Target, a DUF771 domain-containing protein from Staphylococcus: MQEQLQENEDIVIINEPKLVWSFKDLQSHMQLSRNSVMKKLLLNPRFKKDIEKYVHEPKSQADHYKFLAEPMKEYIKKNFNEIYNS

Starting design, a 68-residue minibinder: SEEEEEEEDREMNRIAFQANRYWEQKKKEAEEKGGGSKEEEEKEIMKEYNKFLDEVLSEFEEEEEEEQ

Here is the predicted structure of the unmutated complex.
């Protein structure tokens, strides 16, 4: 006996926020210049250990920066003043 | 364009490698010397690091001109 489950041919793809951000995504959400994002956050030793698990640094010329969007948003919100005043 | 984006990523990555190596070397030098307050040594390292970073980033892009 075989039970056939109806395939959802009309599956509505729910538009989720991006799971992974590019550098431009991060920059756009922070509303800072490239150099400011690099200096205030990515290359700031104060935050490096905190965010390194959310940041993929490029390892070759064909690679790119990638960020876990939700943890990065939460970190930036939690540390907003310290990041933007740095 | 994709080519411009790749070139910027390469420069950002190069700068990141430079900055990380500089920071780690300064931290290692301070640990080898030992002594003194760790908080004061890290503040001094941070000052040196920020000056280094400003120089490297300014070469990456023109800085905003200062107001007269």
């Amino acid at each position: 006996m075989q039970e056939q489950l109806q395939e959802n041919e009309d599956i509505v793809i729910i538009n989720e926020p991006k799971l992974v951000w590019s550098f431009k995504d991060l920059q756009s959400h922070m509303q800072l210049s490239r150099n400011s994002v690099m200096k205030k956050l990515l290359l700031n030793p104060r935050f490096k250990k905190d965010i390194e698990k959310y940041v993929h640094e490029p390892k070759s010329q064909a690679d790119h920066y990638k960020f876990l969007a939700e943890p990065m948003k939460e970190y930036i919100k939690k540390n907003f003043n310290e990041i933007y005043n740095s | 364009s994709e080519e411009e984006e790749e070139e910027e990523d390469r420069e950002m990555n190069r700068i990141a490698f430079q900055a990380n190596r500089y920071w780690e070397q300064k931290k290692k030098e301070a640990e080898e010397k030992g002594g003194g307050s760790k908080e004061e040594e890290e503040k001094e390292i941070m000052k040196e690091y920020n000056k280094f970073l400003d120089e490297v980033l300014s070469e990456f892009e023109e800085e905003e001109e200062e107001e007269q």

The target site combines helical residues, including F23, R34, N35, M38, K39, L43 and P45, with loop residues between E57 and Y65. The binder's first helix meets the loop, its second lies along target N35 to P45, and both reach target R34 and M38. All structures and binding outcomes here come from computation, not measurement.

Each mutant is built on, and compared with, the current lead, initially the starting design. Mutations always refer to the binder.

## Mutant 1: E6L and L57F

Binder E6 grazes target H64, while L57 packs against target N35, M38 and K39 and hydrogen-bonds to N35 through its backbone. With E6L and L57F, predicted binding gets worse. Binder F57 reaches target L43 but loses the hydrogen bond, L6 has no stable contact, and binder E8 loses its salt bridge to target R34. The larger ring may shift the helices.

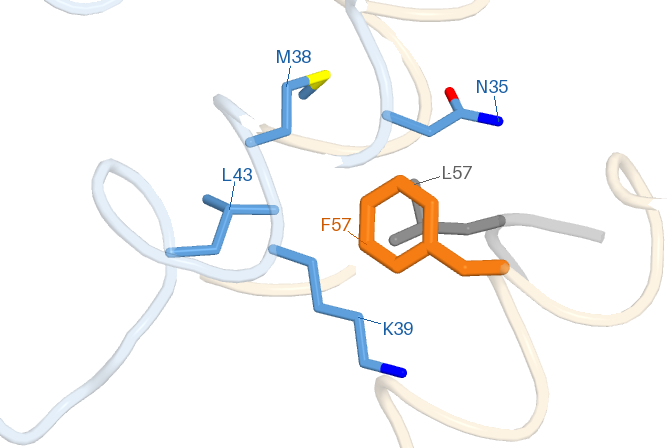
L57F beside target N35, M38, K39 and L43, with the old side chain gray, the new one orange and target residues blue. Throughout, dashed lines are the polar contacts of just the one model drawn; some don't hold up in repeat predictions, and the text doesn't count them.

## Mutant 2: M46I and E61D

Binder M46 rests on target P45, and E61 brushes target R34 and N35. What follows from M46I and E61D is no net effect on predicted binding. Binder I46 only skims target P45, and D61 skims R34. New hydrogen bonds from binder N13 to the target loop's backbone may compensate.

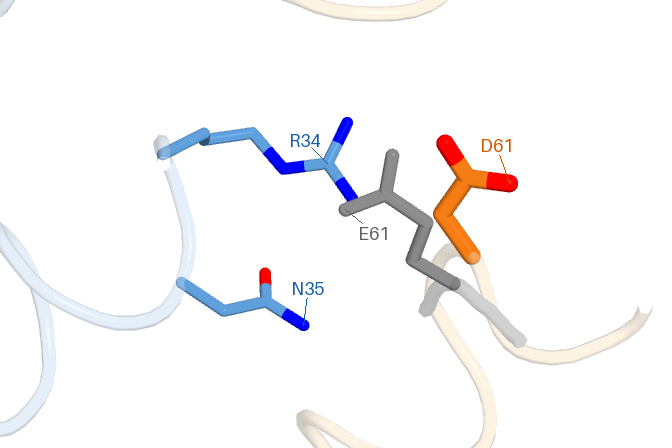
E61D with target R34 and N35.

## Mutant 3: F17T and E65Q

Neither binder F17 nor E65 has a lasting target contact. The pair F17T and E65Q is predicted to enhance affinity, and becomes the current lead. The new residues also stay clear of the target, but binder E6 now packs on target H64, while D9 packs on target Y65 and hydrogen-bonds to its backbone. The benefit appears indirect and cannot be assigned to either mutation.

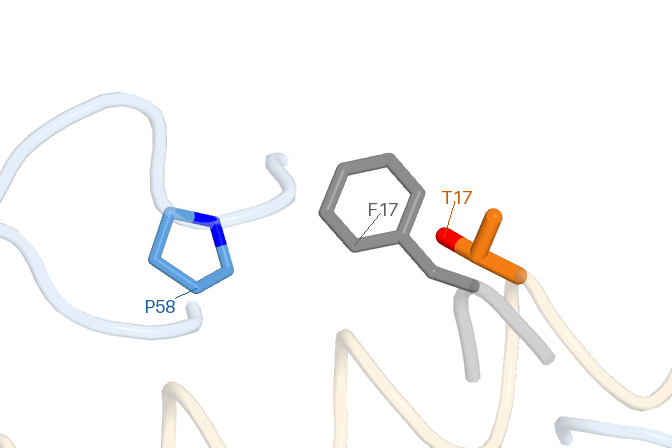
F17T with target P58.

## Mutant 4: M12I and A16Y

Binder M12 sits among target F23, R34, M38 and Y65, and A16 lightly touches target L43 and Y65. All told, the M12I and A16Y mutant is expected to bind far more weakly. Binder I12 keeps the same partners, and Y16 presses against target L42, L43 and E57. Binder D9 loses its hydrogen bond to the target Y65 backbone, so the bulky tyrosine may be displacing the helix.

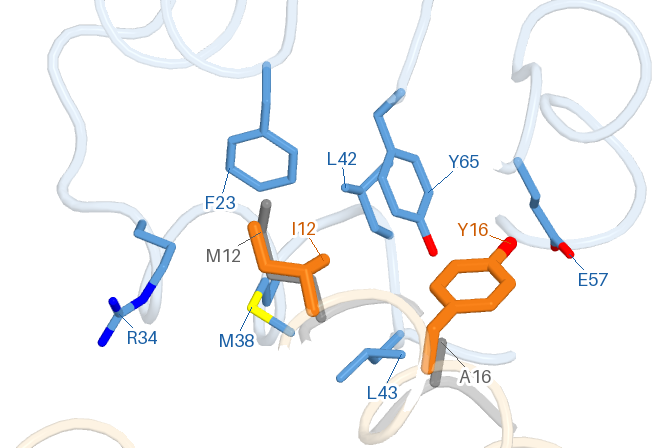
M12I and A16Y among target F23, R34, M38, L42, L43, E57 and Y65.

## Mutant 5: A16Y and R21A

Binder A16 lies near target L43 and Y65, whereas R21 has no steady partner. Together, A16Y and R21A greatly destabilize the modelled complex. Binder Y16 packs on target L43 and hydrogen-bonds to E57, but binder E6, D9 and N13 each lose a loop contact. Since A21 stays off the target, crowding by tyrosine is the likelier cause.

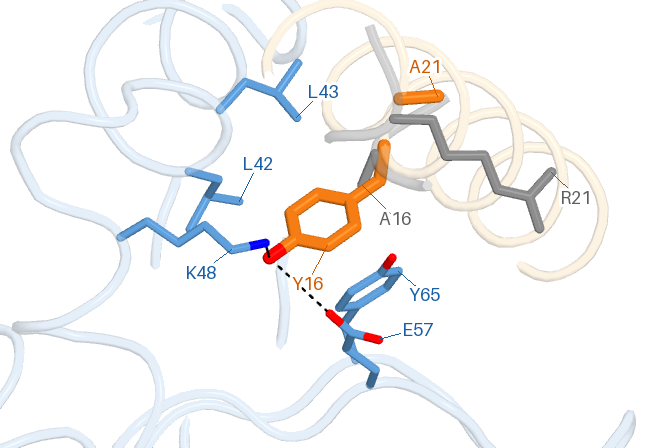
A16Y and R21A with target L42, L43, K48, E57 and Y65.

## Mutant 6: I15V and N50L

Binder I15 packs against target M38, and N50 against target K39. The I15V and N50L mutant is predicted to perform worse than the current lead. Binder V15 still meets target M38, but L50 leaves K39. Either the smaller valine or the loss of a polar neighbor for the lysine could be responsible.

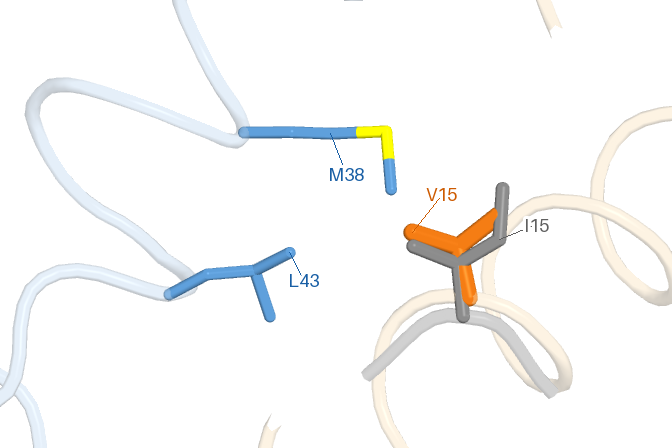
I15V with target M38 and L43.

## Mutant 7: E2Q and L53F

Binder E2 grazes target H64, and L53 nestles against target K39 and L43. With E2Q and L53F, predicted binding gets much worse. No reliable bound arrangement emerges, so new contacts cannot be read. Phenylalanine may be too large for the space leucine fills.

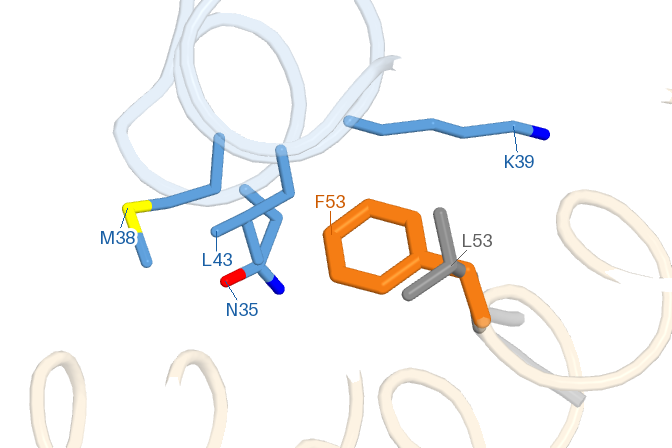
L53F with target N35, M38, K39 and L43.

## Mutant 8: L53F and F60L

Binder L53 contacts target K39 and L43, while F60 covers target R34 and M38. What follows from L53F and F60L is severe impairment of predicted binding. Again the binder cannot be placed with confidence. The recurrence casts suspicion on L53F, although F60L may contribute.

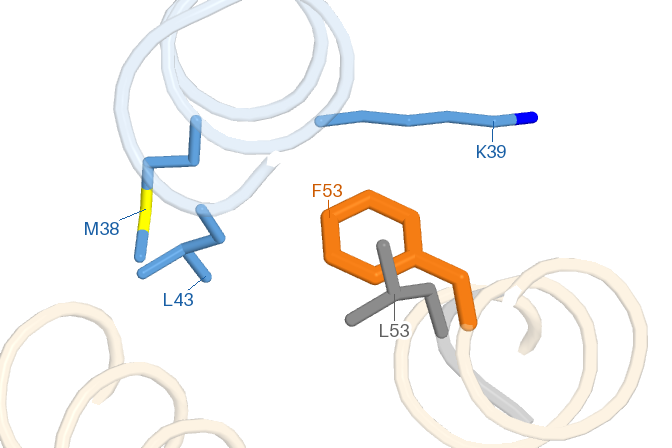
L53F with target M38, K39 and L43.

## Mutant 9: Y49L and L53E

Binder Y49 packs on target L43 and P45 and hydrogen-bonds to the L43 backbone, with L53 alongside on target K39 and L43. Combining Y49L and L53E is predicted to reduce affinity sharply, and the binding mode is uncertain. Leucine lacks tyrosine's hydroxyl, and glutamate brings charge to a hydrophobic contact. Either could be costly.

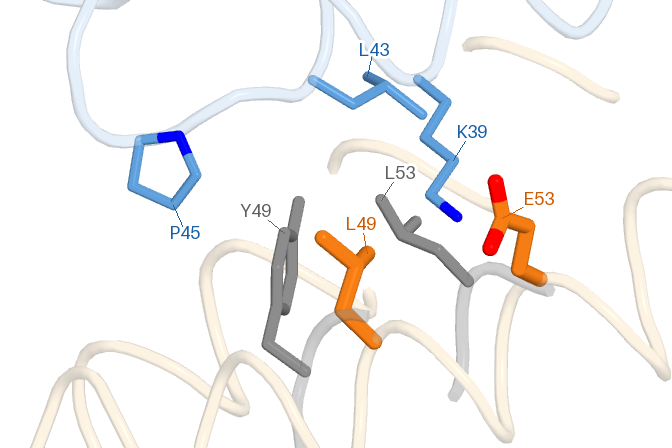
Y49L and L53E, laid onto the earlier design's pose, with target K39, L43 and P45.

## Mutant 10: N50S and E64D

Binder N50 leans on target K39, and E64 forms a salt bridge with target R34. All told, the N50S and E64D mutant is expected to bind about as well as the current lead. Binder S50 hydrogen-bonds to target K39, and D64 preserves the salt bridge. Shorter side chains of similar chemistry seem sufficient.

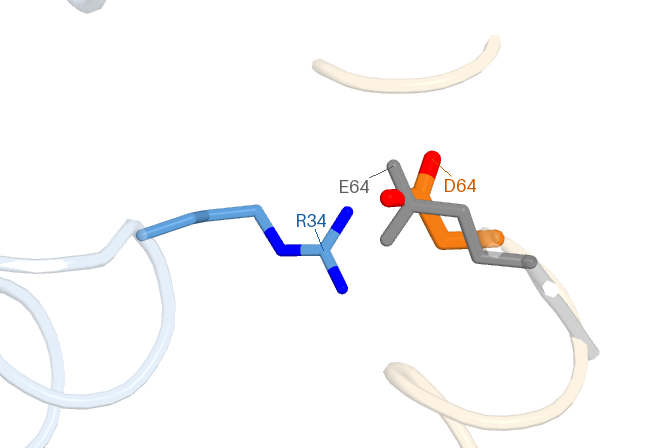
E64D with target R34.

## Mutant 11: N50W and L57Y

Binder N50 and L57 share target K39, and L57 also meets target N35 and M38. Together, N50W and L57Y strongly destabilize the computed complex. Binder W50 stays on target K39, but Y57 trades M38 for L43 and loses the backbone hydrogen bond to N35. Binder I15 also leaves target M38. As in mutant 1, a ring at position 57 may pry the interface apart, though tryptophan could share the blame.

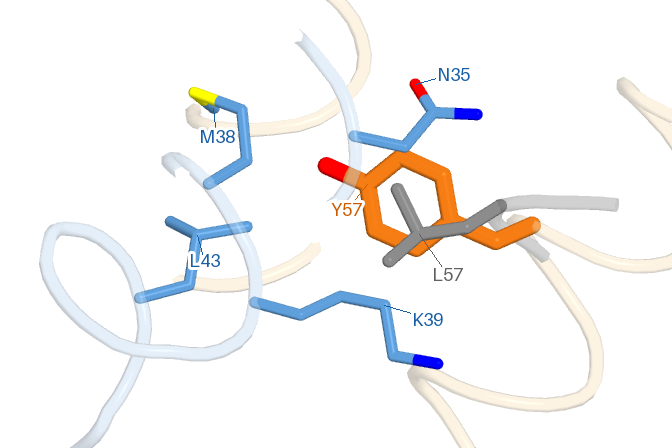
L57Y with target N35, M38, K39 and L43.

## Mutant 12: L53I and E64Q

Binder L53 packs against target K39 and L43, and E64 pairs with target R34. The L53I and E64Q mutant is predicted to perform on par with the current lead. Binder I53 retains leucine's partners, presumably because it matches its size and hydrophobicity. Binder Q64 only brushes target R34, suggesting that this salt bridge is dispensable.

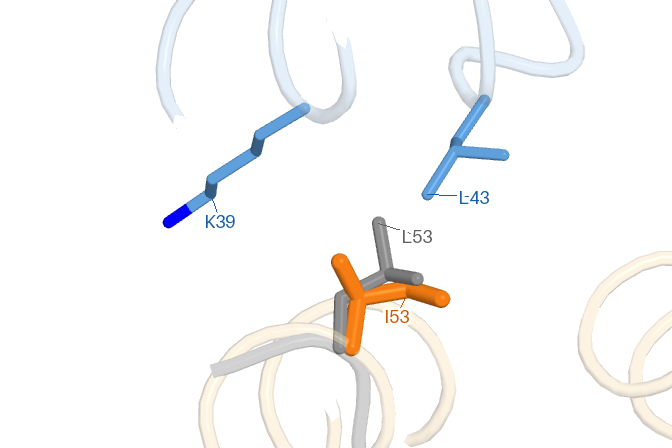
L53I with target K39 and L43.

## Mutant 13: D9K and L53K

Binder D9 packs and hydrogen-bonds with target H64 and Y65, while L53 lies on target K39 and L43. With D9K and L53K, predicted binding gets far worse, and no trustworthy complex is obtained. Lysine at binder position 9 cannot accept aspartate's hydrogen bonds, and at 53 it may repel target K39. The two effects cannot be separated.

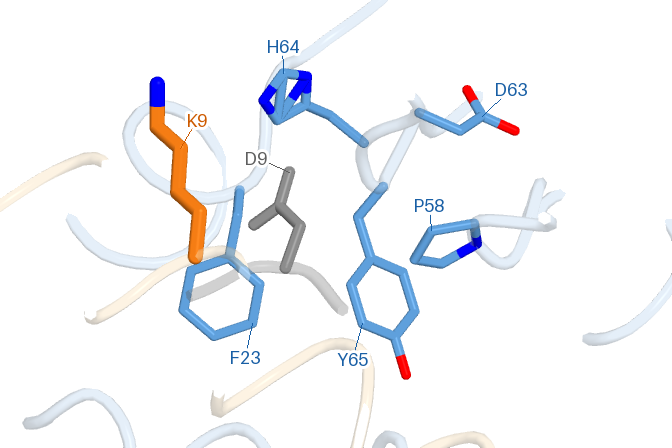
D9K with target F23, P58, D63, H64 and Y65.

## Mutant 14: R10S and F60D

Binder R10 packs on target Q61 and hydrogen-bonds to its backbone, and F60 rests on target R34 and M38. What follows from R10S and F60D is impairment of predicted binding. Binder S10 hardly reaches target Q61, D60 finds no stable partner, and binder M12 slips off target F23 and Y65. An acid apparently cannot replace the ring's packing, even near an arginine, though R10S may also matter.

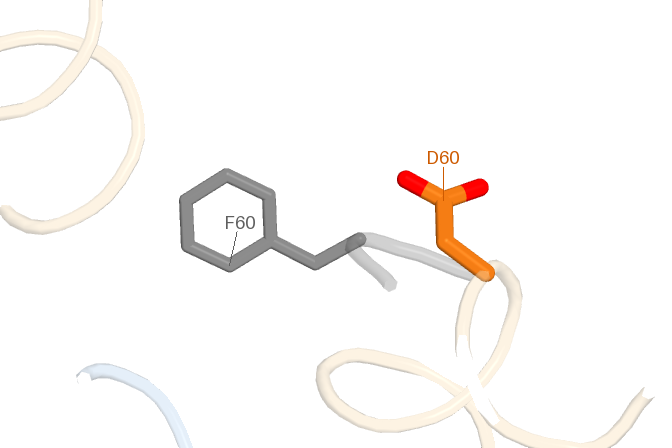
F60D, with the old binder laid onto the new pose and no target residue close enough to draw.

## Mutant 15: M12I and E62A

Binder M12 packs among target F23, R34, M38 and Y65, while E62 makes no lasting contact. The pair M12I and E62A is predicted to enhance affinity, and becomes the current lead. Binder I12 keeps methionine's partners and A62 stays off the target. Binder E8 gains a salt bridge to target K24, while D9 loses its hydrogen bond to target H64. The less flexible isoleucine may help, though its effect is not isolated. This result also points to A16Y as the burden in mutant 4.

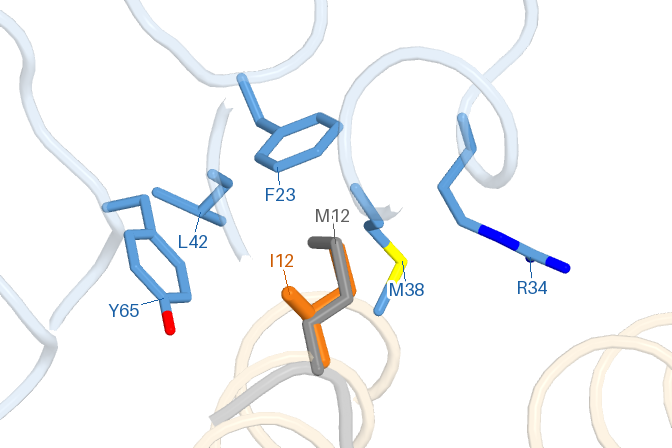
M12I among target F23, R34, M38, L42 and Y65.

## Mutant 16: M46V and N50L

Binder M46 lies on target P45, and N50 now only grazes target K39. All told, the M46V and N50L mutant is expected to bind much more weakly. Both new residues merely skim target P45, and binder E6 and D9 lose loop contacts, suggesting that the whole binder shifts.

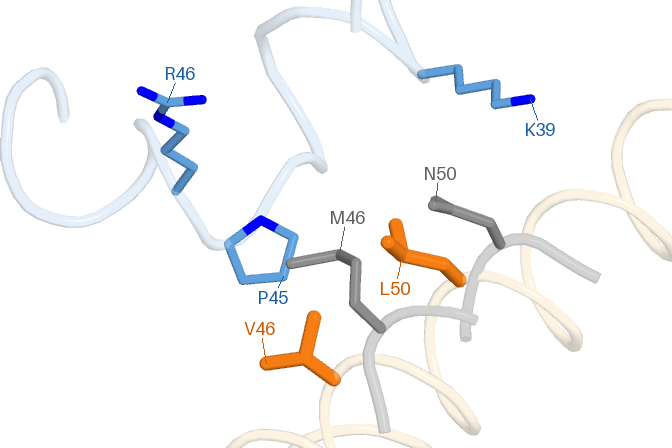
M46V and N50L with target K39, P45 and R46.

## Mutant 17: K27R and M46V

Binder K27 has no steady partner, and M46 packs on target P45. Together, K27R and M46V destabilize the modelled complex. Neither new residue holds a target contact, and binder E6 and D9 again lose loop contacts. Valine may be too short, although isoleucine loosened the P45 contact in mutant 2 without a net penalty.

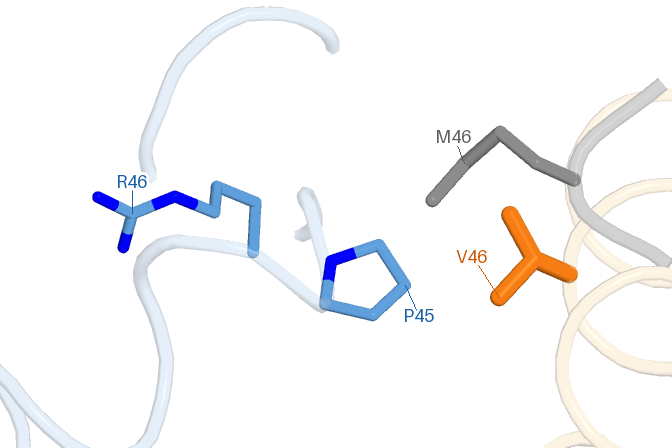
M46V with target P45 and R46.

## Mutant 18: A16Y and K28Q

Binder A16 lightly touches target L43 and Y65, and K28 has no lasting contact. The A16Y and K28Q mutant is predicted to perform far worse than the current lead. Binder Q28 stays off the target, while Y16 packs on target L42, L43, E57 and Y65 and hydrogen-bonds to E57. As in every A16Y mutant, binder D9 loses its bond to the target Y65 backbone. Tyrosine's extra contacts seem to cost the surrounding fit.

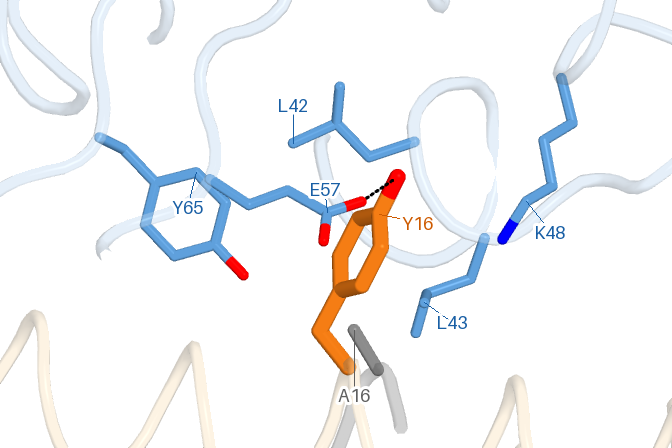
A16Y with target L42, L43, K48, E57 and Y65.

## The final design

The best design is mutant 15, which carries M12I, F17T, E62A and E65Q. Its interface is modelled with confidence, and its predicted binding is far better than that of the starting design.

Final sequence: SEEEEEEEDREINRIATQANRYWEQKKKEAEEKGGGSKEEEEKEIMKEYNKFLDEVLSEFEAEEQEEQ

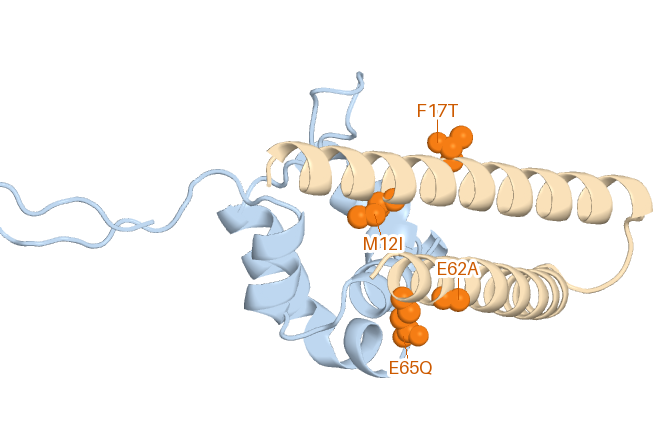
The final complex, with the target pale blue, the binder pale orange and side chains that differ from the start as orange spheres.

The predictions favor a hydrophobic core of closely fitted binder side chains: isoleucine at 12 and 15 against target M38, leucine or isoleucine at 53 against target K39 and L43, leucine at 57 beside target N35, and phenylalanine at 60 over target R34 and M38. They also favor keeping binder M46 and Y49 at target P45, and a small residue at 16.

Around this core, the favored design has binder D9, R10 and N13 hydrogen-bonding to the target loop, binder E8 paired with target K24 and R34, and binder D54 paired with target K39. Position 50 suits a small polar residue, while 64 tolerates losing its charge.

Because mutations come in pairs, individual effects remain inferences. The predictions nevertheless argue against tyrosine at binder position 16, valine at 46, large hydrophobic residues at 50, aromatic or charged residues at 53, rings at 57 and aspartate at 60.